The binder covered a mostly helical face of 50S ribosomal protein L7ae from a Clostridiales bacterium, where aromatic and aliphatic side chains lay among charged ones. The structures and outcomes described here were all predicted by modelling, and none has been checked by experiment.

Target sequence: MSRNEKIAAYLGFSVKSRKIVYGYESVIATGKRLYLVLCDNELAENSFKKVMRYAEIKQIPVRKMASLSDYFGGKAIKCVGLAEENLASAVVKELNKQSEVGTDE

Starting minibinder: SREEFAEEFKRFLRRLVRVGARKIAKKQEEGKITEEEARQLRRLLARIEAVFEEDPKAMPPGGFKLLERLLDFFAELGLFDPRDLKEIARDSQ

In silico complex, binder last:
């Protein structure tokens, strides 16, 4: 199970700078401006649907990824919101590289 | 504030540079890189550090390019250790 170390650094700095919201309930309830929502592939379907509805209304991109909790010291974190635009963009860029490799034919 | 974020960003970059220096030294000690390779890696790391230290305005958004280059440096040269990155993330307290 491979972990993207650049994403880990971006998420680590998001934590350090207090530009992150933990958990799907907090994400949909936050007053902070979010620029990206990350969901673990194993986030419960009903929770994911609530996140998707929230993100659609707010026009915030949502991305799924494997083993999200591995980026947070083993805490059982299955959803986070990123509140800094440059960090969010950097994470999306790395996730797109993974998708491009899989779909670049 | 923007000023607080910029200062935390610079501190974060400096911490990454220190981790990189330690990893280069460790790789050399373990015989995984030669003395010449280690010297060249330290030179590259020093150039990255000099760019963000010389320009106080090389902070977000401009500074994220420097962060990206530094992380590419780590990735290309196998310098990442998950434990180090977890410690950096936790050190926000």
């Amino acid at each position: 199970m491979s972990r993207n170390e650049k994403i880990a650094a971006y998420l680590g700095f998001s934590v350090k700078s207090r530009k992150i919201v933990y958990g799907y309930e907090s994400v949909i309830a936050t007053g902070k401006r979010l620029y990206l929502v990350l969901c673990d592939n194993e986030l419960a379907e009903n929770s994911f649907k609530k996140v998707m509805r929230y993100a659609e209304i707010k026009q915030i991109p949502v991305r799924k990824m494997a083993s999200l909790s591995d980026y947070f010291g083993g805490k059982a974190i299955k959803c986070v919101g990123l509140a800094e635009e440059n960090l969010a963009s950097a994470v999306v860029k790395e996730l797109n590289k993974q998708s491009e490799v899989g779909t670049d034919e | 504030s923007r000023e607080e974020f910029a200062e935390e960003f610079k501190r974060f970059l400096r911490r990454l540079v220190r981790v990189g220096a330690r990893k280069i030294a460790k790789k050399q000690e373990e015989g995984k890189i030669t003395e010449e390779e280690a010297r060249q890696l330290r030179r590259l790391l020093a150039r990255i550090e000099a760019v963000f230290e010389e320009d106080p305005k090389a902070m977000p958004p401009g500074g994220f390019k420097l962060l990206e280059r530094l992380l590419d440096f780590f990735a290309e040269l196998g310098l990442f250790d998950p434990r180090d990155l977890k410690e950096i993330a936790r050190d926000s307290q």

At the outset, the binder's first helix lay over target Phe13, its third crossed Tyr10 and Leu87 and formed salt bridges with Lys6 and Lys93, and its fourth met Glu5 and Gly12. Every swap below was made in the binder.

## Candidate 1: position 9

Swapping phenylalanine 9 to leucine was computed to be favorable, giving a new running best. Both side chains rested against target Phe13, but binder Phe5 now reached target Leu87, and binder Phe64 reached target Tyr10 and Ala90. The smaller leucine may have let its neighbors settle closer.

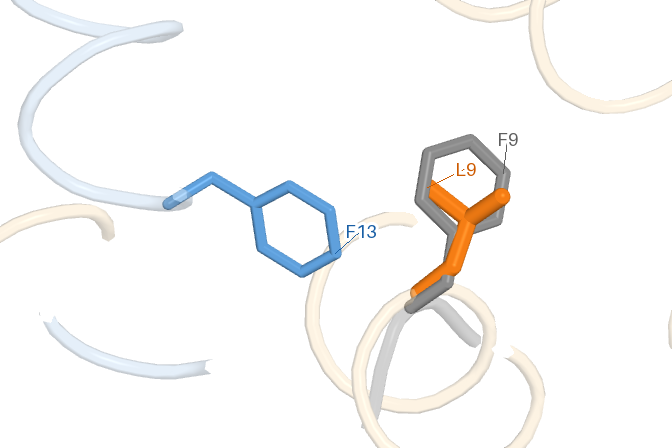
Phenylalanine 9 to leucine beside target Phe13, with the old side chain gray, the new one orange and target residues blue. Throughout, dashed lines are the polar contacts of just the one model drawn; the discussion ignores those that don't recur across predictions.

## Candidate 2: positions 8, 82 and 86

Glutamate 8 to aspartate, proline 82 to alanine and lysine 86 to asparagine together were computed to be favorable, and all were kept. The shorter Asp8 stayed against target Phe13 and Ser17 but left Lys16. In the fourth helix, neither Ala82 nor Asn86 made a lasting contact, though binder Leu85 gained target Ala8. No single swap could be credited.

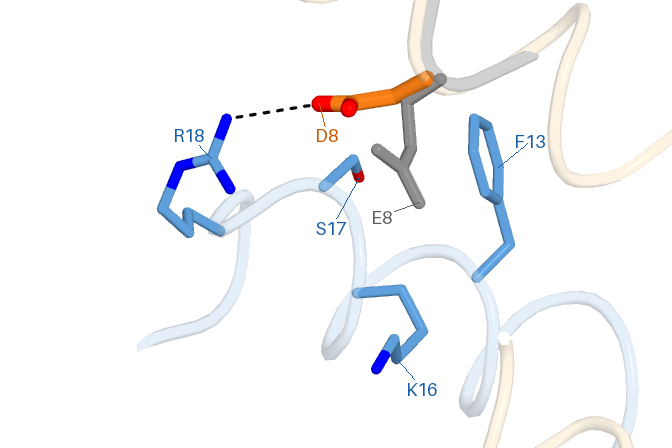
Glutamate 8 to aspartate, with target Phe13, Lys16, Ser17 and Arg18.

## Candidate 3: position 88

Isoleucine 88 to histidine was computed to be strongly unfavorable and was dropped. The isoleucine had only grazed target Ala9, Gly12 and Lys16. Histidine held none of these, and binder Leu85 lost target Ala8. Such light contacts hardly explained the penalty; perhaps the polar ring unsettled the fourth helix.

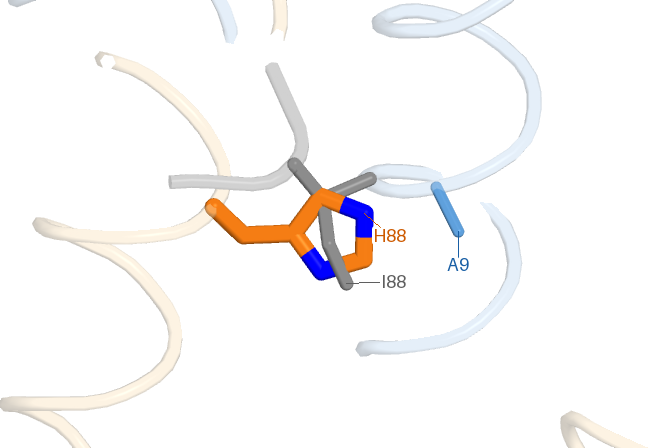
Isoleucine 88 to histidine near target Ala9.

## Candidate 4: positions 5, 9 and 68

Phenylalanine 5 to glutamate, leucine 9 to phenylalanine and glutamate 68 to alanine were computed to be very unfavorable, leaving the running best unchanged. The binder could no longer be placed reliably. Phe5 had spanned target Phe13, Ser17, Lys19, Glu84 and Leu87, while Glu68 had lain against Tyr10 and paired with Lys93. Putting an acid near target Glu84, removing a salt bridge and undoing the first swap could each have contributed.

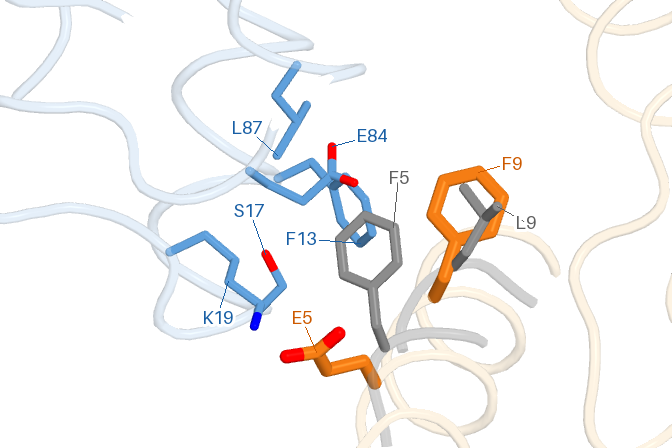
Phenylalanine 5 to glutamate and leucine 9 to phenylalanine, laid onto the earlier pose beside target Phe13, Glu84 and Leu87.

## Candidate 5: positions 64 and 68

The pairing of phenylalanine 64 to arginine with glutamate 68 to aspartate was computed to be highly unfavorable and was discarded. Its binding mode was uncertain. Phe64 had nestled among target Tyr10, Asn86, Leu87 and Ala90, a largely nonpolar patch probably ill suited to a charge, and aspartate may have been too short to reach target Lys93.

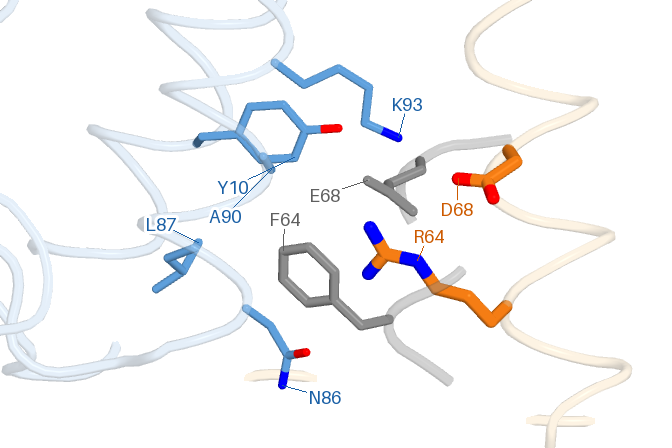
Phenylalanine 64 to arginine and glutamate 68 to aspartate, laid onto the earlier pose near target Tyr10, Leu87 and Lys93.

## Candidate 6: positions 15, 29 and 90

Arginine 15 to glutamate, glutamate 29 to alanine and arginine 90 to leucine were computed to be favorable as a set and joined the running best. Positions 15 and 29 had no persistent target partner. Arg90 had brushed target Lys16, whereas Leu90 brushed Phe72 and Gly73, and binder Phe80 regained a contact with target Lys6. Less positive charge may have suited this lysine-rich face.

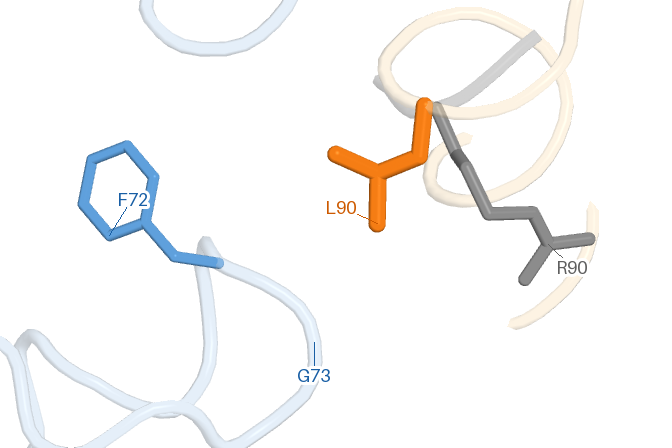
Arginine 90 to leucine near target Phe72 and Gly73.

## Candidate 7: positions 5, 64 and 72

A strongly unfavorable result was computed for phenylalanine 5 to leucine, phenylalanine 64 to valine and aspartate 72 to proline, so none was kept. No dependable pose emerged. Both rings flanking target Leu87 had been replaced by smaller groups, and the acid paired with target Lys6 was gone. Proline may also have distorted the third helix.

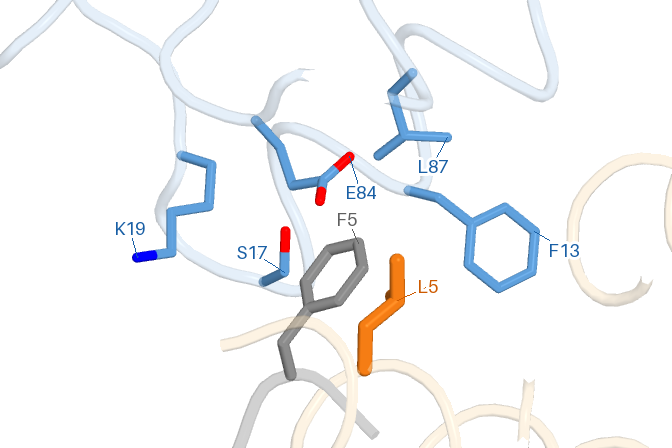
Phenylalanine 5 to leucine, with target Phe13, Ser17, Lys19, Glu84 and Leu87.

## Candidate 8: position 81

Aspartate 81 to threonine was computed to be unfavorable, and the running best stood. Unlike aspartate, threonine at this loop position lightly touched target Glu5, and binder Glu15 gained a salt bridge with target Lys16. However, binder Phe80 lost target Glu5 and Lys6, which may have outweighed those gains.

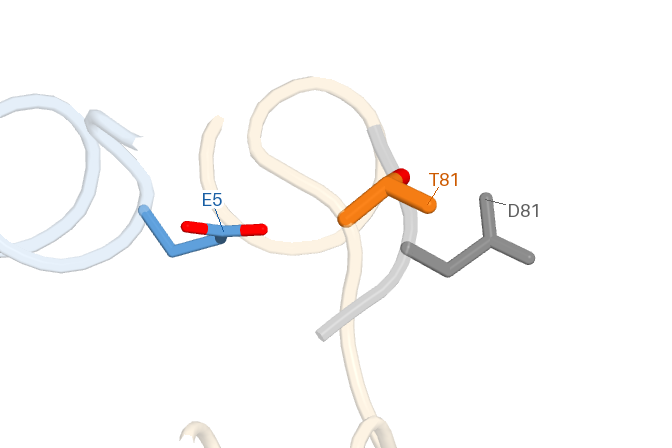
Aspartate 81 to threonine beside target Glu5.

## Candidate 9: positions 8, 71 and 85

Taken together, aspartate 8 to glutamate, leucine 71 to alanine and leucine 85 to alanine were computed to be markedly unfavorable and were rejected. The docking became uncertain. Asp8 had by then paired with target Arg18, Leu71 had covered Ala9 and Tyr10, and Leu85 had covered Glu5 and Ala8. Trimming the leucines probably left gaps, though the longer acid may also have mattered.

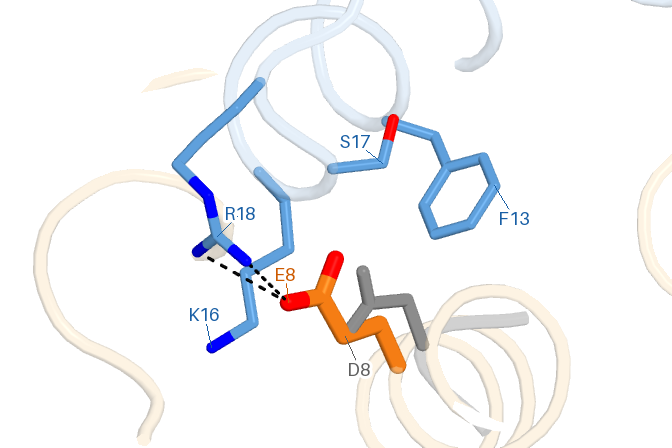
Aspartate 8 to glutamate, with target Phe13, Lys16, Ser17 and Arg18.

## Candidate 10: positions 37 and 60

With glutamate 37 to glutamine and proline 60 to isoleucine, the computed effect was favorable, and both were carried forward. Position 37 stayed off the interface, while Ile60 skimmed target Glu84 and Asn86, which proline had not held. Binder Phe64 traded target Tyr10 and Ala90 for Phe13, binder Phe80 lost target Lys6, and binder Glu68 neared the like-charged target Glu94. These mixed changes gave no clear explanation.

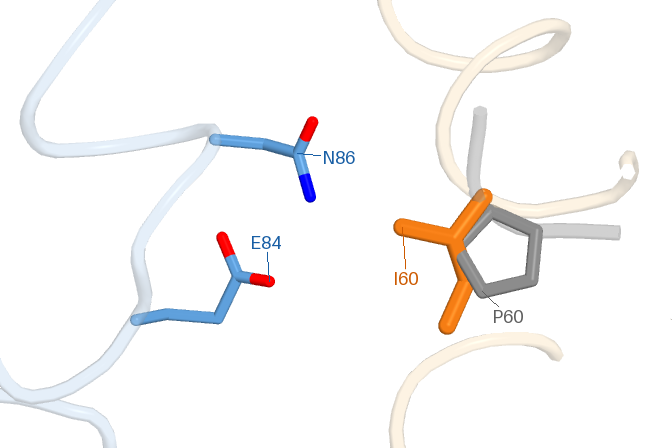
Proline 60 to isoleucine near target Glu84 and Asn86.

## Candidate 11: position 92

Serine 92 to asparagine was computed to be about neutral and was not adopted. Serine in this terminal loop had hydrogen-bonded to target Lys16, and asparagine kept a link through a backbone hydrogen bond, so side-chain identity seemed to matter little.

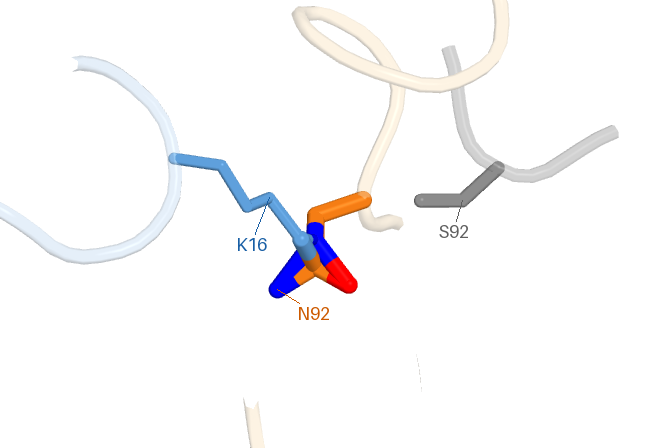
Serine 92 to asparagine beside target Lys16, with the old binder laid onto the new pose.

## Candidate 12: position 81

Aspartate 81 to threonine, tried on the updated running best, was computed to be favorable and was retained. Threonine again grazed target Glu5. Binder Phe80 lost that glutamate and binder Ser92 lost a hydrogen bond to target Lys16, but binder Ile60, Glu68 and Ala82 gained packing with target Asn86, a salt bridge with Lys6 and packing with Asn4, respectively. The swap's value apparently depended on context: unlike in candidate 8, Ile60 was present and Phe80 had no Lys6 contact left to lose.

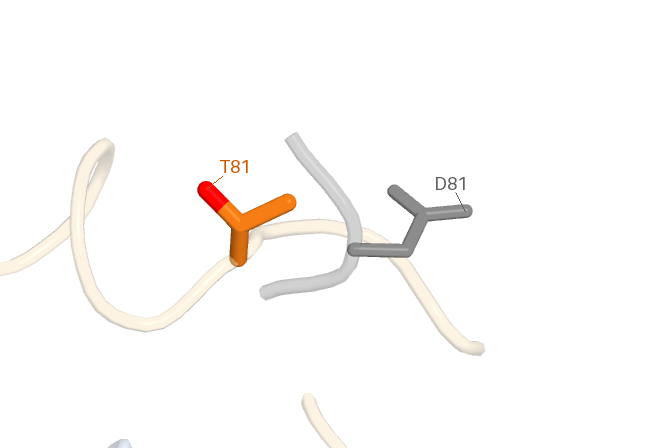
Aspartate 81 to threonine, with no target residue near enough to draw.

## Candidate 13: positions 53, 92 and 93

Little change was computed for glutamate 53 to lysine, serine 92 to asparagine and glutamine 93 to asparagine, and the running best remained. Position 53 was off the interface. Both terminal residues let go of target Lys16, suggesting that the tail contributed little.

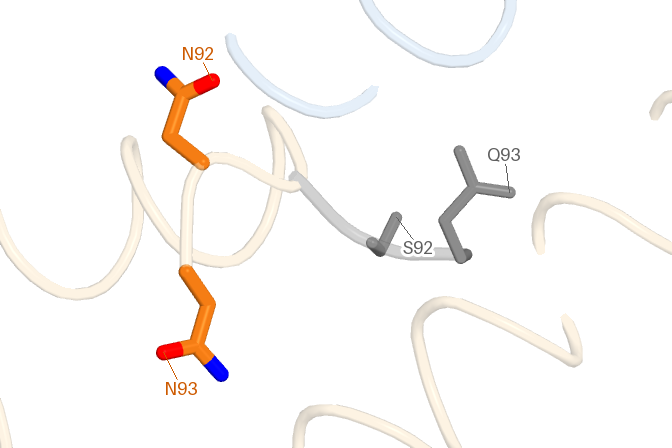
Serine 92 and glutamine 93, each to asparagine, with the old binder laid onto the new pose and no target residue near enough to draw.

## Candidate 14: positions 4, 8 and 89

Glutamate 4 to tryptophan, aspartate 8 to leucine and alanine 89 to tyrosine were computed to be severely unfavorable and were set aside. The binder's placement became unreliable. Glu4 had lacked a regular partner, Asp8 had lain against target Phe13 and Ser17, and Ala89 had fitted against Ala9, Gly12 and Phe13. Tyrosine probably lacked room there, though it was not tested alone.

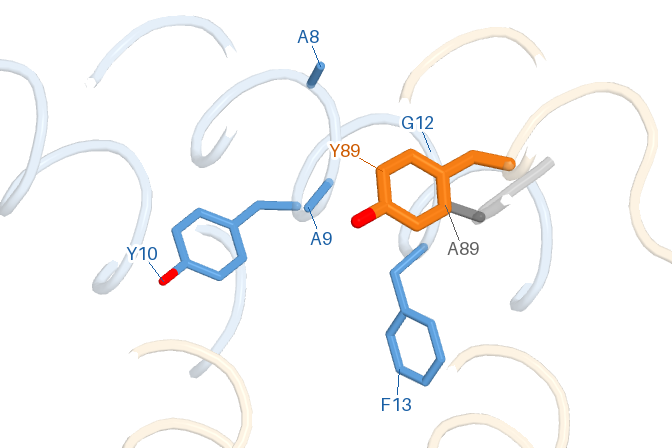
Alanine 89 to tyrosine, with target Ala8, Ala9, Tyr10, Gly12 and Phe13.

## Candidate 15: position 61

Proline 61 to isoleucine made essentially no computed difference and was not kept. Either residue merely brushed target Asn86, consistent with a tolerant position at the rim.

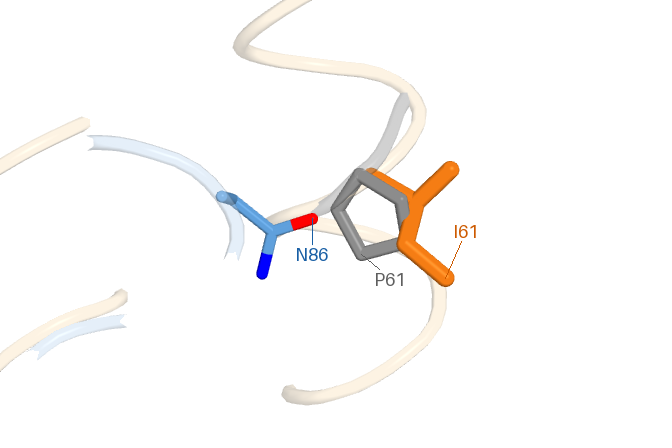
Proline 61 to isoleucine beside target Asn86.

## Candidate 16: position 5

On its own, phenylalanine 5 to leucine was computed to be unfavorable, so phenylalanine stayed. Leucine held target Phe13 and Glu84 but lost Ser17, Lys19 and Leu87. Elsewhere, binder Ile60, Glu68 and Ala89 lost target Asn86, Lys6 and Ala9, respectively, and binder Asp72 neared the like-charged target Glu94. The broad ring seemed to help seat the whole binder.

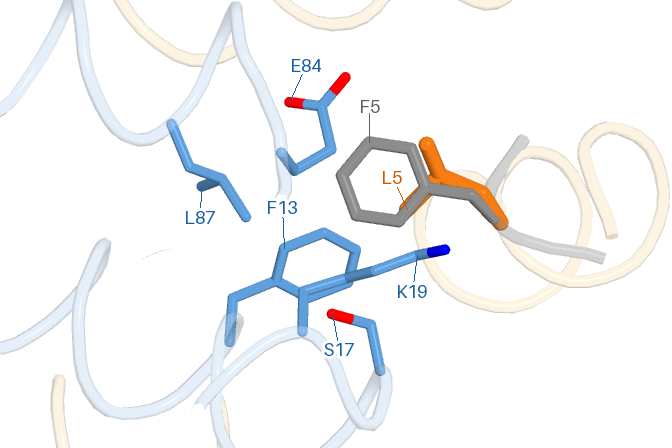
Phenylalanine 5 to leucine among target Phe13, Ser17, Lys19, Glu84 and Leu87.

## Candidate 17: positions 22, 34 and 91

Arginine 22 to lysine, threonine 34 to serine and aspartate 91 to serine were computed to be roughly neutral and were left out. None of these positions engaged the target consistently, before or after.

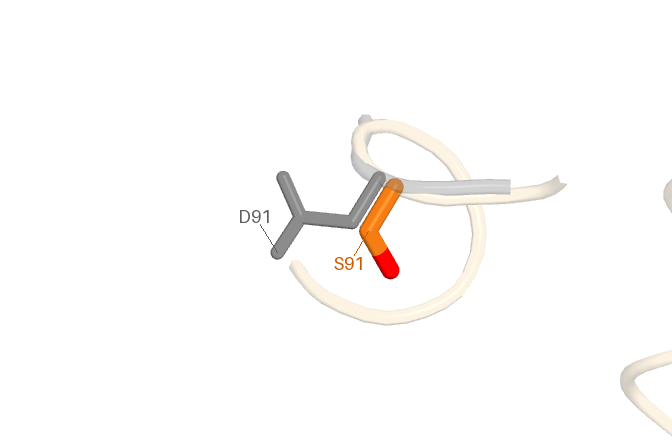
Aspartate 91 to serine, with no target residue near enough to draw.

## What the target wanted

Candidate 12 was the best overall. It carried the swaps from candidates 1, 2, 6 and 10 as well as its own, and was computed to be far more favorable than the start, with a confidently predicted interface.

Final sequence: SREEFAEDLKRFLRELVRVGARKIAKKQAEGKITEEQARQLRRLLARIEAVFEEDPKAMIPGGFKLLERLLDFFAELGLFTARDLNEIALDSQ

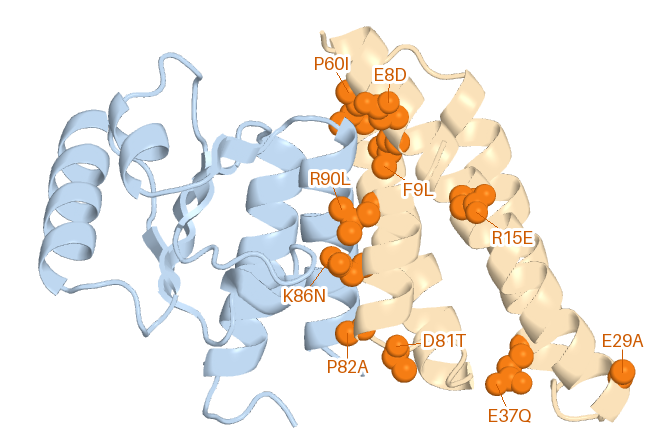
The final complex, with the target pale blue, the binder pale orange and side chains that differ from the start as orange spheres.

The predictions favored a hydrophobic cluster around target Phe13 and Leu87, built from binder Phe5, Leu9, Phe12 and Phe64. Single swaps supported phenylalanine over leucine at 5, the reverse at 9, and isoleucine over histidine at 88.

Other preferences were inferred from contacts and combined swaps. Binder Leu67, Leu71 and Leu85 covered the target helix from Glu5 to Tyr10, with a small Ala89 opposite Gly12 and Leu90 against Val15. Around the edge, binder Glu68 paired with target Lys6, Lys93 and Lys97, binder Asp72 also paired with Lys6, and binder Asn86 hydrogen-bonded to the backbone of target Ala8 and Tyr71. Threonine at 81 helped only in the later background.

The predictions argued against charging or shrinking the rings at 5 and 64, trimming the leucines at 71 and 85, removing the acids at 68 and 72, or adding bulk at 89.